Biochemist: The target is the copper chaperone PCu(A)C from unclassified Oceanospirillaceae: MKTKLCLIFSLFCSTYASAGLDIDQGYVRAVPPGKMMSAAFMHLSNNTGQTITLIGGTSPNVKAIEVHNHSMVNGVMKMVRIPGLSIEPGKTVILKPGGLHLMLIGLKRKLNKGESFSFNLQFKNIPAQSIDLPVKSLIAP

The starting antibody Fv is: VH: EVQLVESGGGLVQPGGSLRLSCAASEFDFEYSDMSWVRQAPGKGLEWVSVIDPRGSTYYADSVKGRFTISRDNSKNTLYLQMNSLRAEDTGVYYCARESISYLFYWGQGTLVTVSS VL: DIQMTQSPSSLSASVGDRVTITCQASQDVDEYLNWYQQKPGKAPKLLIFDAIHPLTGVPSRFSASGSGTDFTFTISSLQPEDIATYYCHQSYSTTSTFGQGTRLEIK

Folding the sequences together gives this model.
């Protein structure tokens, strides 16, 4: 019975297999030629039973990848580094233009629309995860 | 609360010089494009100059050869050396930072008056 | 080098009106166009970046559209606190440039 349910259960196995961190709607922002920085955006859904903490990322194509936020404090727009972004069990965190984002610092190559950009997400409490994201213009979803 | 603070403005005679400074709050200053933007009394915004993280500099035609932009990343400070000042250089000079989202964070400005 | 032409230069409208400001670039700037608000006596404030994206906290009545050379900024229902001068700004080139501004007043 379990074996047949597991075969069908690309629908059902979420209750027995620990659901992992789901990353969707991800992309890297295309930037004008010669820019040294860009951003990555995505939806991070924690389907595990534990808090997952994103601390940044790595790639041979950038000097650093950091978590940042844009927020309004007393009428002044600030950009603040977030050393650890916690994603509670069952929650989704949205990295979007003008808000939370992964900052790509010290670009070593052009980010042209239609190409892909690969990097590793780094976490405090789970193994690093490789991702490969399309390079896109910022547009409304 | 204020991330960018300009200083060094004042009254100067035509042909004179001023040096503007912009002190930035700590952030990733060394990775930011830093700009000067000016506004003559009652007029619109005019981009003046930018310096990129590598130290490459660019100028509006109206100031080329007279103004020099520079930065000191160890002090998170942007500078504008203004020489051979003219009456049309009168205005409020804003320090601005371009972030990765192409956001300009602005200082409050410093007034430069070029008058006899 | 890239000239930004903003229309109109000034505008009077009533509270509740839909306000539209246009900006034309002299060459293709892709999506790299920003919209700023400057209230009297204050530094400019970014409202919309990369043609269409409002910053977090910008009221929903502010929107923008366009790409390439033709861009539009809209206030869907004008409020008294929206009295300001509005600027478009291209950030495609390292020699960025501003439109001449649109002064918005209440009738």

Structural biologist: Every structure and binding outcome here is a computed prediction, and none comes from an experiment.

Biochemist: Let's number each chain sequentially, marking heavy and light residues H: and L: and leaving target residues unprefixed. What comes of L:Glu31 to Asn with L:Ser91 to Phe?

Structural biologist: Predicted binding is about the same, so the start remains our reference. In CDR-L1, Asn gives up the hydrogen bond and packing that L:Glu31 has with Ser137. In CDR-L3, the larger Phe only grazes Arg29, Pro32 and Lys35.

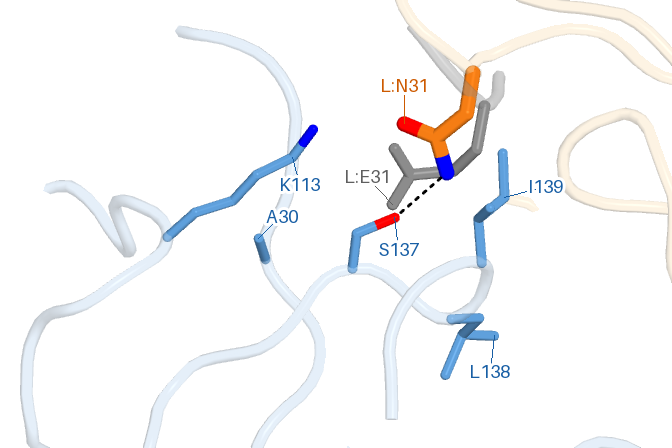
L:Glu31 to Asn, with the old side chain gray, the new one orange, and target residues including Lys113, Ser137 and Leu138 blue. The close-ups each come from a single predicted structure, whose polar contacts are dashed; only those that persist from model to model count as bonds in the text.

Biochemist: And H:Tyr105 to Glu, in CDR-H3?

Structural biologist: That variant is a better predicted binder and becomes the reference. Tyr hydrogen-bonds to His70 and the Met79 backbone and lies against Met77, Lys78 and Met79, whereas Glu hardly reaches Met79. Those losses don't explain a gain. It may come from nearby in the loop, where H:Ser101 now hydrogen-bonds to Arg29 and H:Ile100 meets Val31.

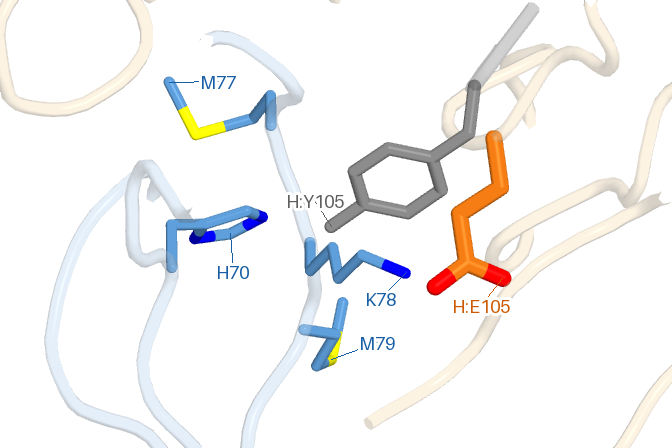
H:Tyr105 to Glu beside His70, Met77, Lys78 and Met79.

Biochemist: What about H:Tyr31 to Phe together with L:Asp50 to Arg?

Structural biologist: It is predicted to bind far more weakly, and we keep neither swap. L:Asp50, in CDR-L2, forms a salt bridge with Arg29. Arg reverses that charge and rests on Ser137 instead. In CDR-H1, Phe keeps Met37 but trades Met36, Lys63, Ile105 and Gly106 for His68, Met79 and Met103. The broken salt bridge is a plausible cause, though the ring's move could matter too.

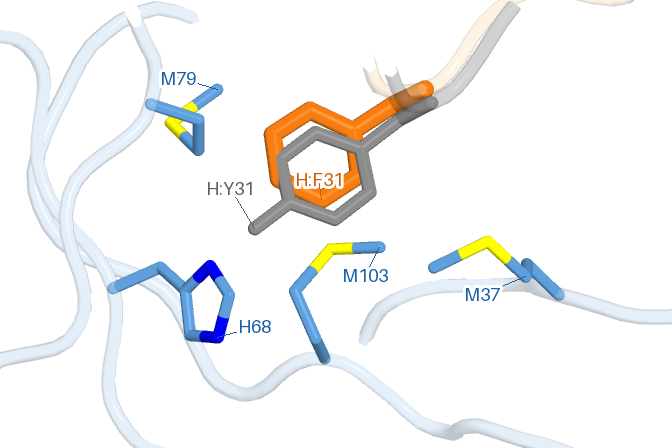
H:Tyr31 to Phe near Met37, His68, Met79 and Met103, with the old binder laid onto the new pose.

Biochemist: How does H:Ile100 to Gly with L:Pro54 to Ala fare?

Structural biologist: This one is predicted to bind more tightly, so both swaps join H:Glu105 in the reference. Ile, in CDR-H3, presses against Arg29, Val31, Met37, Ser38 and Met103, while Gly only skims the target. In CDR-L2, Pro and Ala alike just brush Pro97 and Gly98. Elsewhere, L:Glu31 gains a salt bridge to Lys113. Both swaps allow more backbone freedom, which may help the loops settle, but neither can be credited alone.

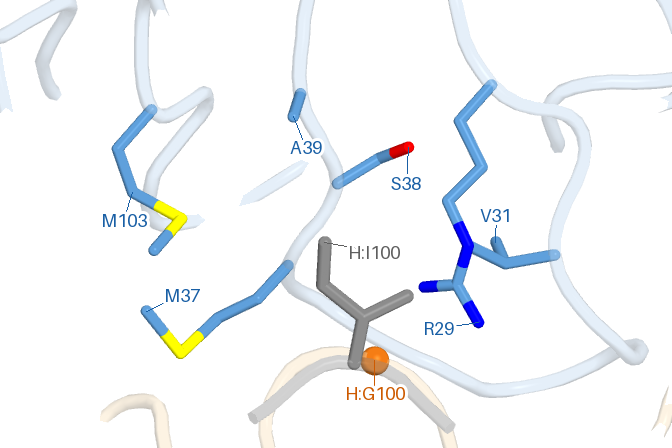
H:Ile100 to Gly among Arg29, Val31, Met37, Ser38 and Met103.

Biochemist: Suppose we take H:Ser101 to Arg and L:Asp50 to Tyr.

Structural biologist: We get a far poorer predicted binder, and the reference stands. Arg29 loses both its hydrogen bond from H:Ser101 and its salt bridge from L:Asp50. Tyr lies against Arg29 and Leu138 but offers no countercharge. The new Arg hydrogen-bonds to the Pro33 backbone, yet brings positive charge close to Lys35, which probably suits this basic patch badly.

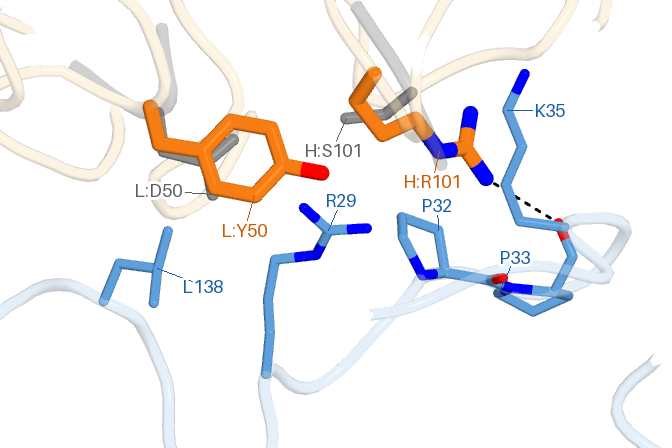
H:Ser101 to Arg and L:Asp50 to Tyr, with Arg29, Pro32, Pro33, Lys35 and Leu138.

Biochemist: H:Tyr31 to Ile, paired with L:Thr56 to Arg?

Structural biologist: The pair is predicted to bind more weakly and is dropped. Ile touches Met37 and Ile105 but lacks the ring's reach to Met36, Lys63 and Gly106. In CDR-L2, Arg keeps the backbone-to-backbone hydrogen bond with Gly98 and meets Gly99, but loses Thr's additional bond to Gly98. Either loss might outweigh the salt bridge that appears between H:Glu30 and Lys63.

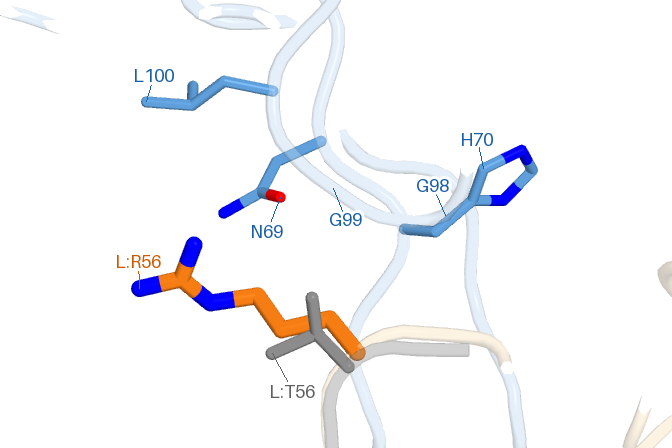
L:Thr56 to Arg near His70, Gly98 and Gly99.

Biochemist: What happens with H:Asp28 to Asn and L:Leu55 to Asn?

Structural biologist: Predicted binding holds about level, so the reference stays. In CDR-H1, Asn removes a negative charge near Glu66 and leans on Ile105. In CDR-L2, Asn keeps Leu's contact with Met77 and replaces packing against His70 with a hydrogen bond. Both look chemically reasonable, yet together they bring no clear benefit.

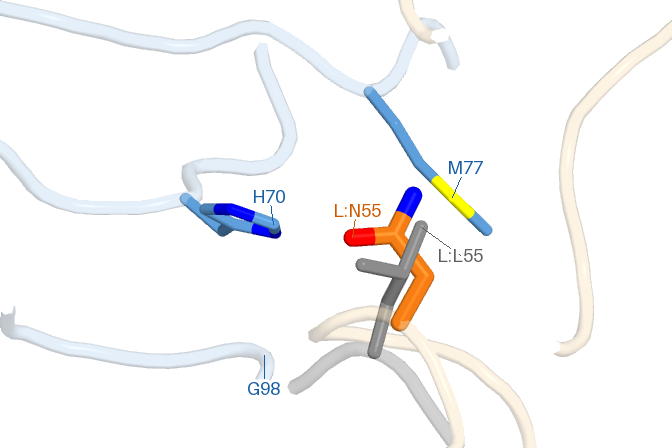
L:Leu55 to Asn beside His70, Met77 and Gly98.

Biochemist: And L:Tyr92 to Phe by itself?

Structural biologist: The prediction is essentially unchanged, and Tyr stays. Either ring in this CDR-L3 position only grazes Pro32, so the hydroxyl seems to matter little.

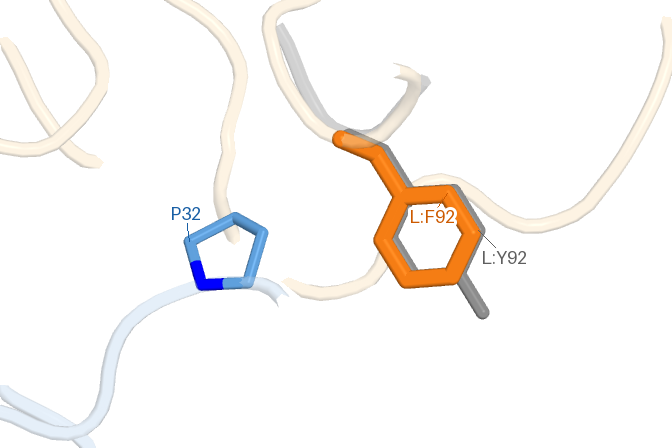
L:Tyr92 to Phe near Pro32.

Biochemist: What does L:Tyr32 to Glu do?

Structural biologist: It makes a far poorer predicted binder and is discarded. This CDR-L1 Tyr lies against Ala30, Val31 and Pro32 and hydrogen-bonds to the Ala30 backbone. Glu keeps only Pro32 from that stretch, although it gains a salt bridge to Arg29. H:Ser101 also loses its packing against Pro32. Apparently an extra charge pair cannot replace an aromatic ring fitted to this nonpolar loop segment.

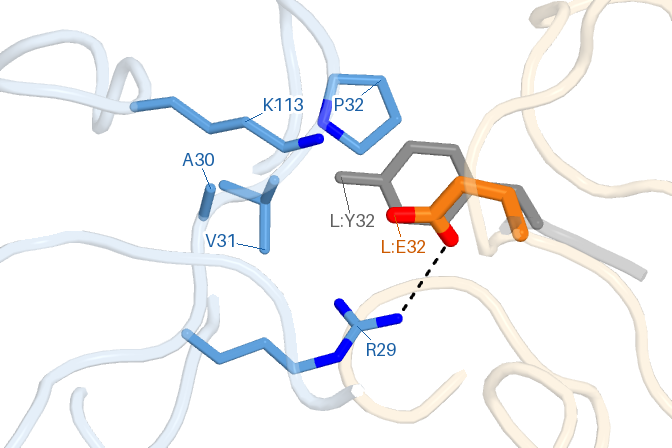
L:Tyr32 to Glu with Arg29, Ala30, Val31 and Pro32.

Biochemist: How about L:Tyr32 to Val with L:Asp50 to Gln?

Structural biologist: Binding is predicted to be far weaker, so neither is kept. Val is hydrophobic but seems too short, making no lasting target contact. Gln touches Leu138 and reduces the Arg29 salt bridge to a neutral hydrogen bond. The bridge from L:Glu31 to Lys113 also goes. We can't divide the cost between the swaps.

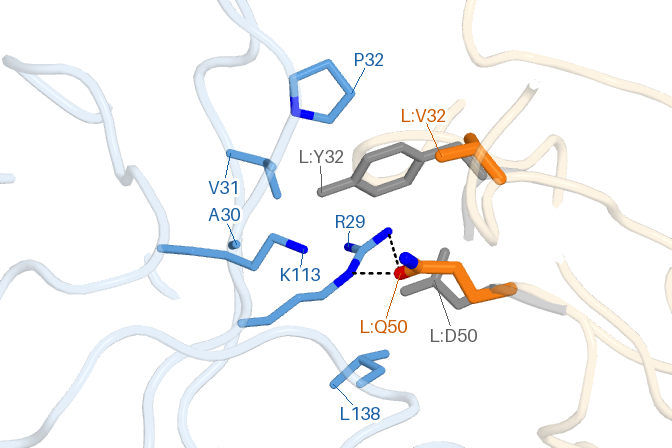
L:Tyr32 to Val and L:Asp50 to Gln, with Arg29, Ala30, Pro32, Lys113 and Leu138.

Biochemist: And L:Asp30 to Glu plus L:Tyr32 to Met?

Structural biologist: That is a poorer predicted binder, leaving the reference as it is. Glu has Asp's charge but doesn't hold its salt bridge to Lys113, which suggests that length matters. Met still reaches Pro32 but loses Ala30 and Val31, including the backbone hydrogen bond.

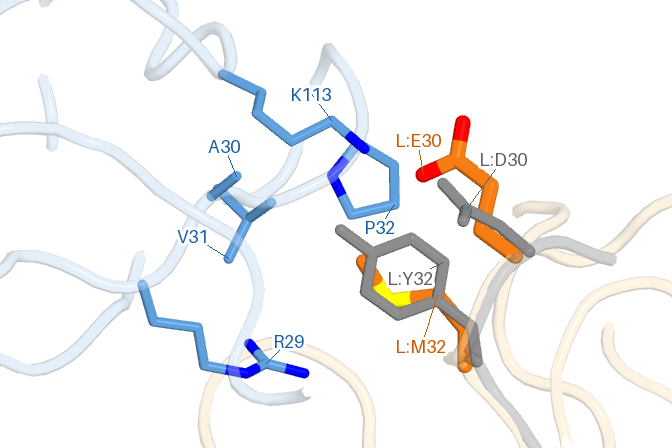
L:Asp30 to Glu and L:Tyr32 to Met, with Ala30, Val31, Pro32 and Lys113.

Biochemist: What of H:Arg54 to Asn with H:Ser99 to Phe?

Structural biologist: It is predicted to bind about as well as the reference and isn't adopted. Where Ser scarcely meets the target, Phe fits against Met37, Ser38, Ala39, Met79, His101 and Met103, and its backbone hydrogen-bonds to Arg29. In CDR-H2, Asn loses Arg's hydrogen bond to the Gly34 backbone. The effects may cancel, or both may be small.

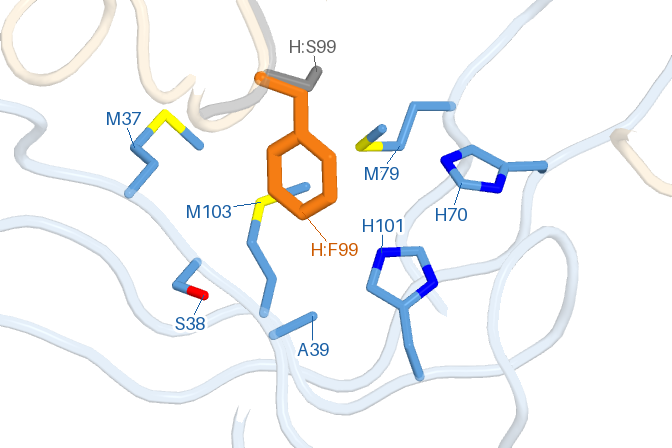
H:Ser99 to Phe among Met37, Ser38, Ala39, Met79, His101 and Met103.

Biochemist: L:Ser93 to Gly?

Structural biologist: There is no real change in predicted binding, so Ser remains. Neither residue has a stable target contact from this spot in CDR-L3, though L:Glu31 picks up a hydrogen bond to the Leu138 backbone.

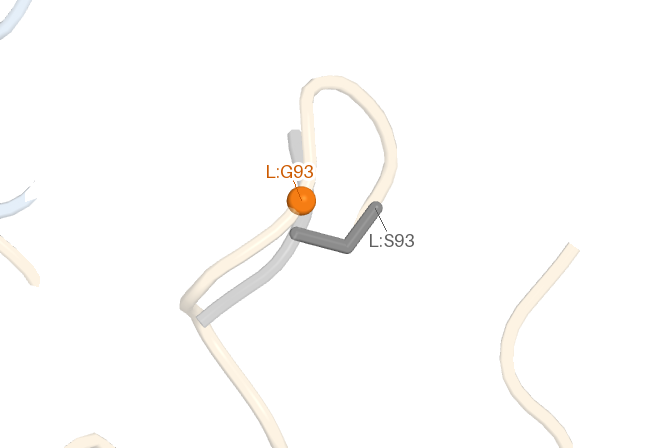
L:Ser93 to Gly, with no target residue close enough to be drawn.

Biochemist: What if L:Leu55 to Met accompanies L:Tyr92 to Phe?

Structural biologist: The variant is predicted to bind more weakly and is set aside. Since the Phe swap is neutral alone, suspicion falls on Met. It touches His70 and Met77 just as Leu does, however, so the contacts don't explain the drop.

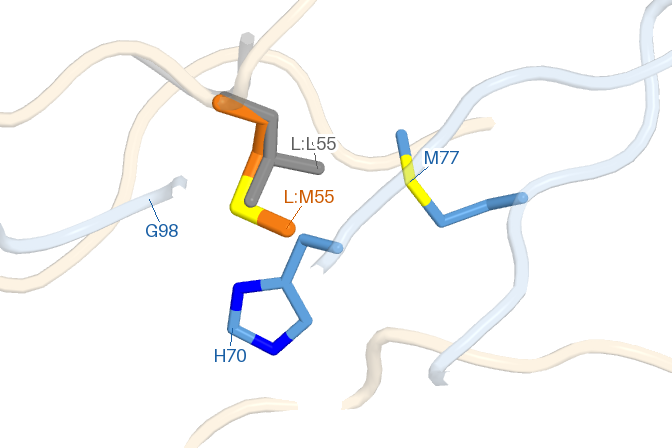
L:Leu55 to Met beside His70, Met77 and Gly98.

Biochemist: How does H:Tyr102 to Arg turn out?

Structural biologist: Predicted binding is much the same, and we keep Tyr. Its ring in CDR-H3 rests against Arg29, whereas Arg puts a like charge there. A new hydrogen bond from the H:Gly100 backbone to Arg29 may offset the repulsion.

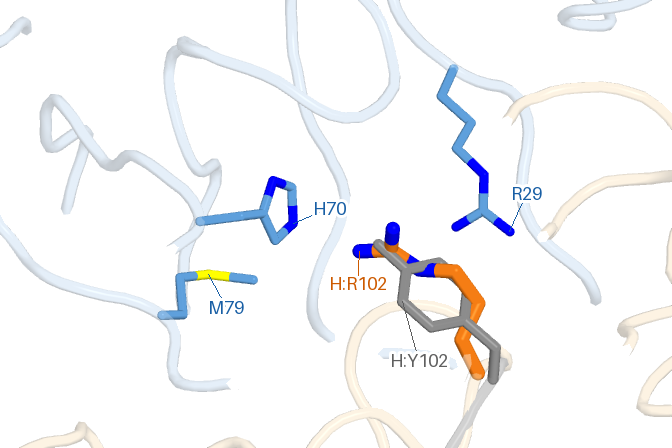
H:Tyr102 to Arg with Arg29, His70 and Met79.

Biochemist: And H:Glu105 to Tyr, restoring the starting residue?

Structural biologist: It gives a better predicted binder, which becomes the reference. Glu hardly reaches Met79, while Tyr hydrogen-bonds to its backbone. That bond can't be the whole explanation, because Tyr also makes it in the starting design, where Glu is favored. The preference seems to depend on the background, which now includes H:Gly100 and L:Ala54.

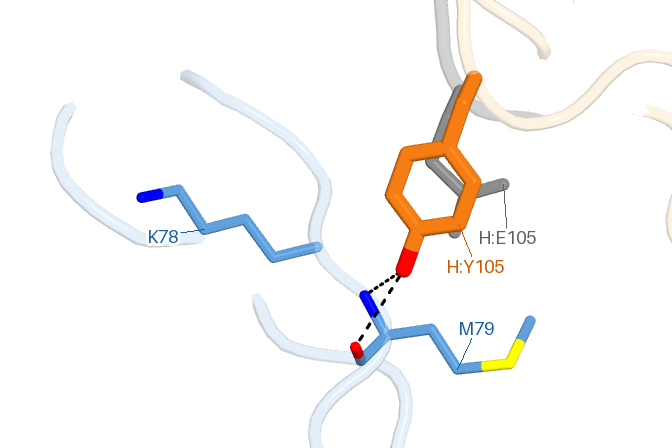
H:Glu105 to Tyr beside Lys78 and Met79.

Biochemist: Which design is best overall?

Structural biologist: This last one. It is predicted to bind far more tightly than the start, yet differs only by H:Ile100 to Gly and L:Pro54 to Ala: VH: EVQLVESGGGLVQPGGSLRLSCAASEFDFEYSDMSWVRQAPGKGLEWVSVIDPRGSTYYADSVKGRFTISRDNSKNTLYLQMNSLRAEDTGVYYCARESGSYLFYWGQGTLVTVSS VL: DIQMTQSPSSLSASVGDRVTITCQASQDVDEYLNWYQQKPGKAPKLLIFDAIHALTGVPSRFSASGSGTDFTFTISSLQPEDIATYYCHQSYSTTSTFGQGTRLEIK

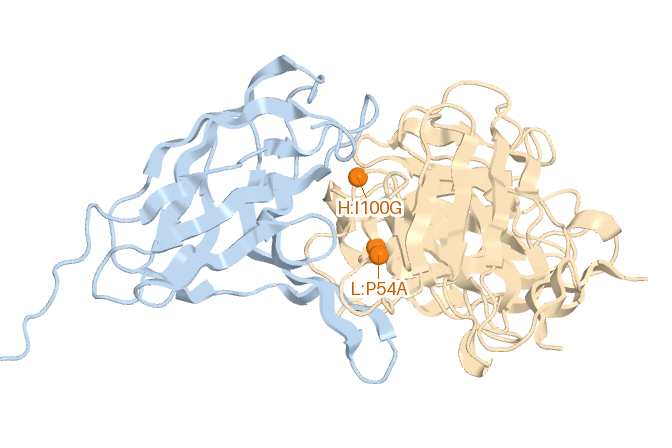
The whole final complex, with the target pale blue, the binder pale orange and side chains that differ from the start as orange spheres.

Biochemist: So what does this target want from a binder?

Structural biologist: The predictions favor Tyr at L:32, covering Val31 and Pro32 and bonding to the Ala30 backbone. They also favor acidic partners for the basic residues. L:Asp50 pairs with Arg29, supported by H:Ser101, and every variant replacing it fares far worse, though always alongside another swap. L:Asp30 and L:Glu31 meet Lys113, while H:Asp33 and H:Glu98, never varied, meet Lys35.

Around these, the favored design has H:Tyr31 against Met36 and Ile105, hydrophobic H:Phe104 and L:Leu55 against His70 and Met77, and L:Thr56 bonding to Gly98. Small residues at H:100 and L:54 are favored as a pair, and with them Tyr at H:105.

The predictions argue against losing the ring at L:32 and, less directly, against removing Arg29's countercharge, placing Arg beside Lys35, replacing H:Tyr31 or putting Met at L:55. They also caution against judging a swap by added contact alone.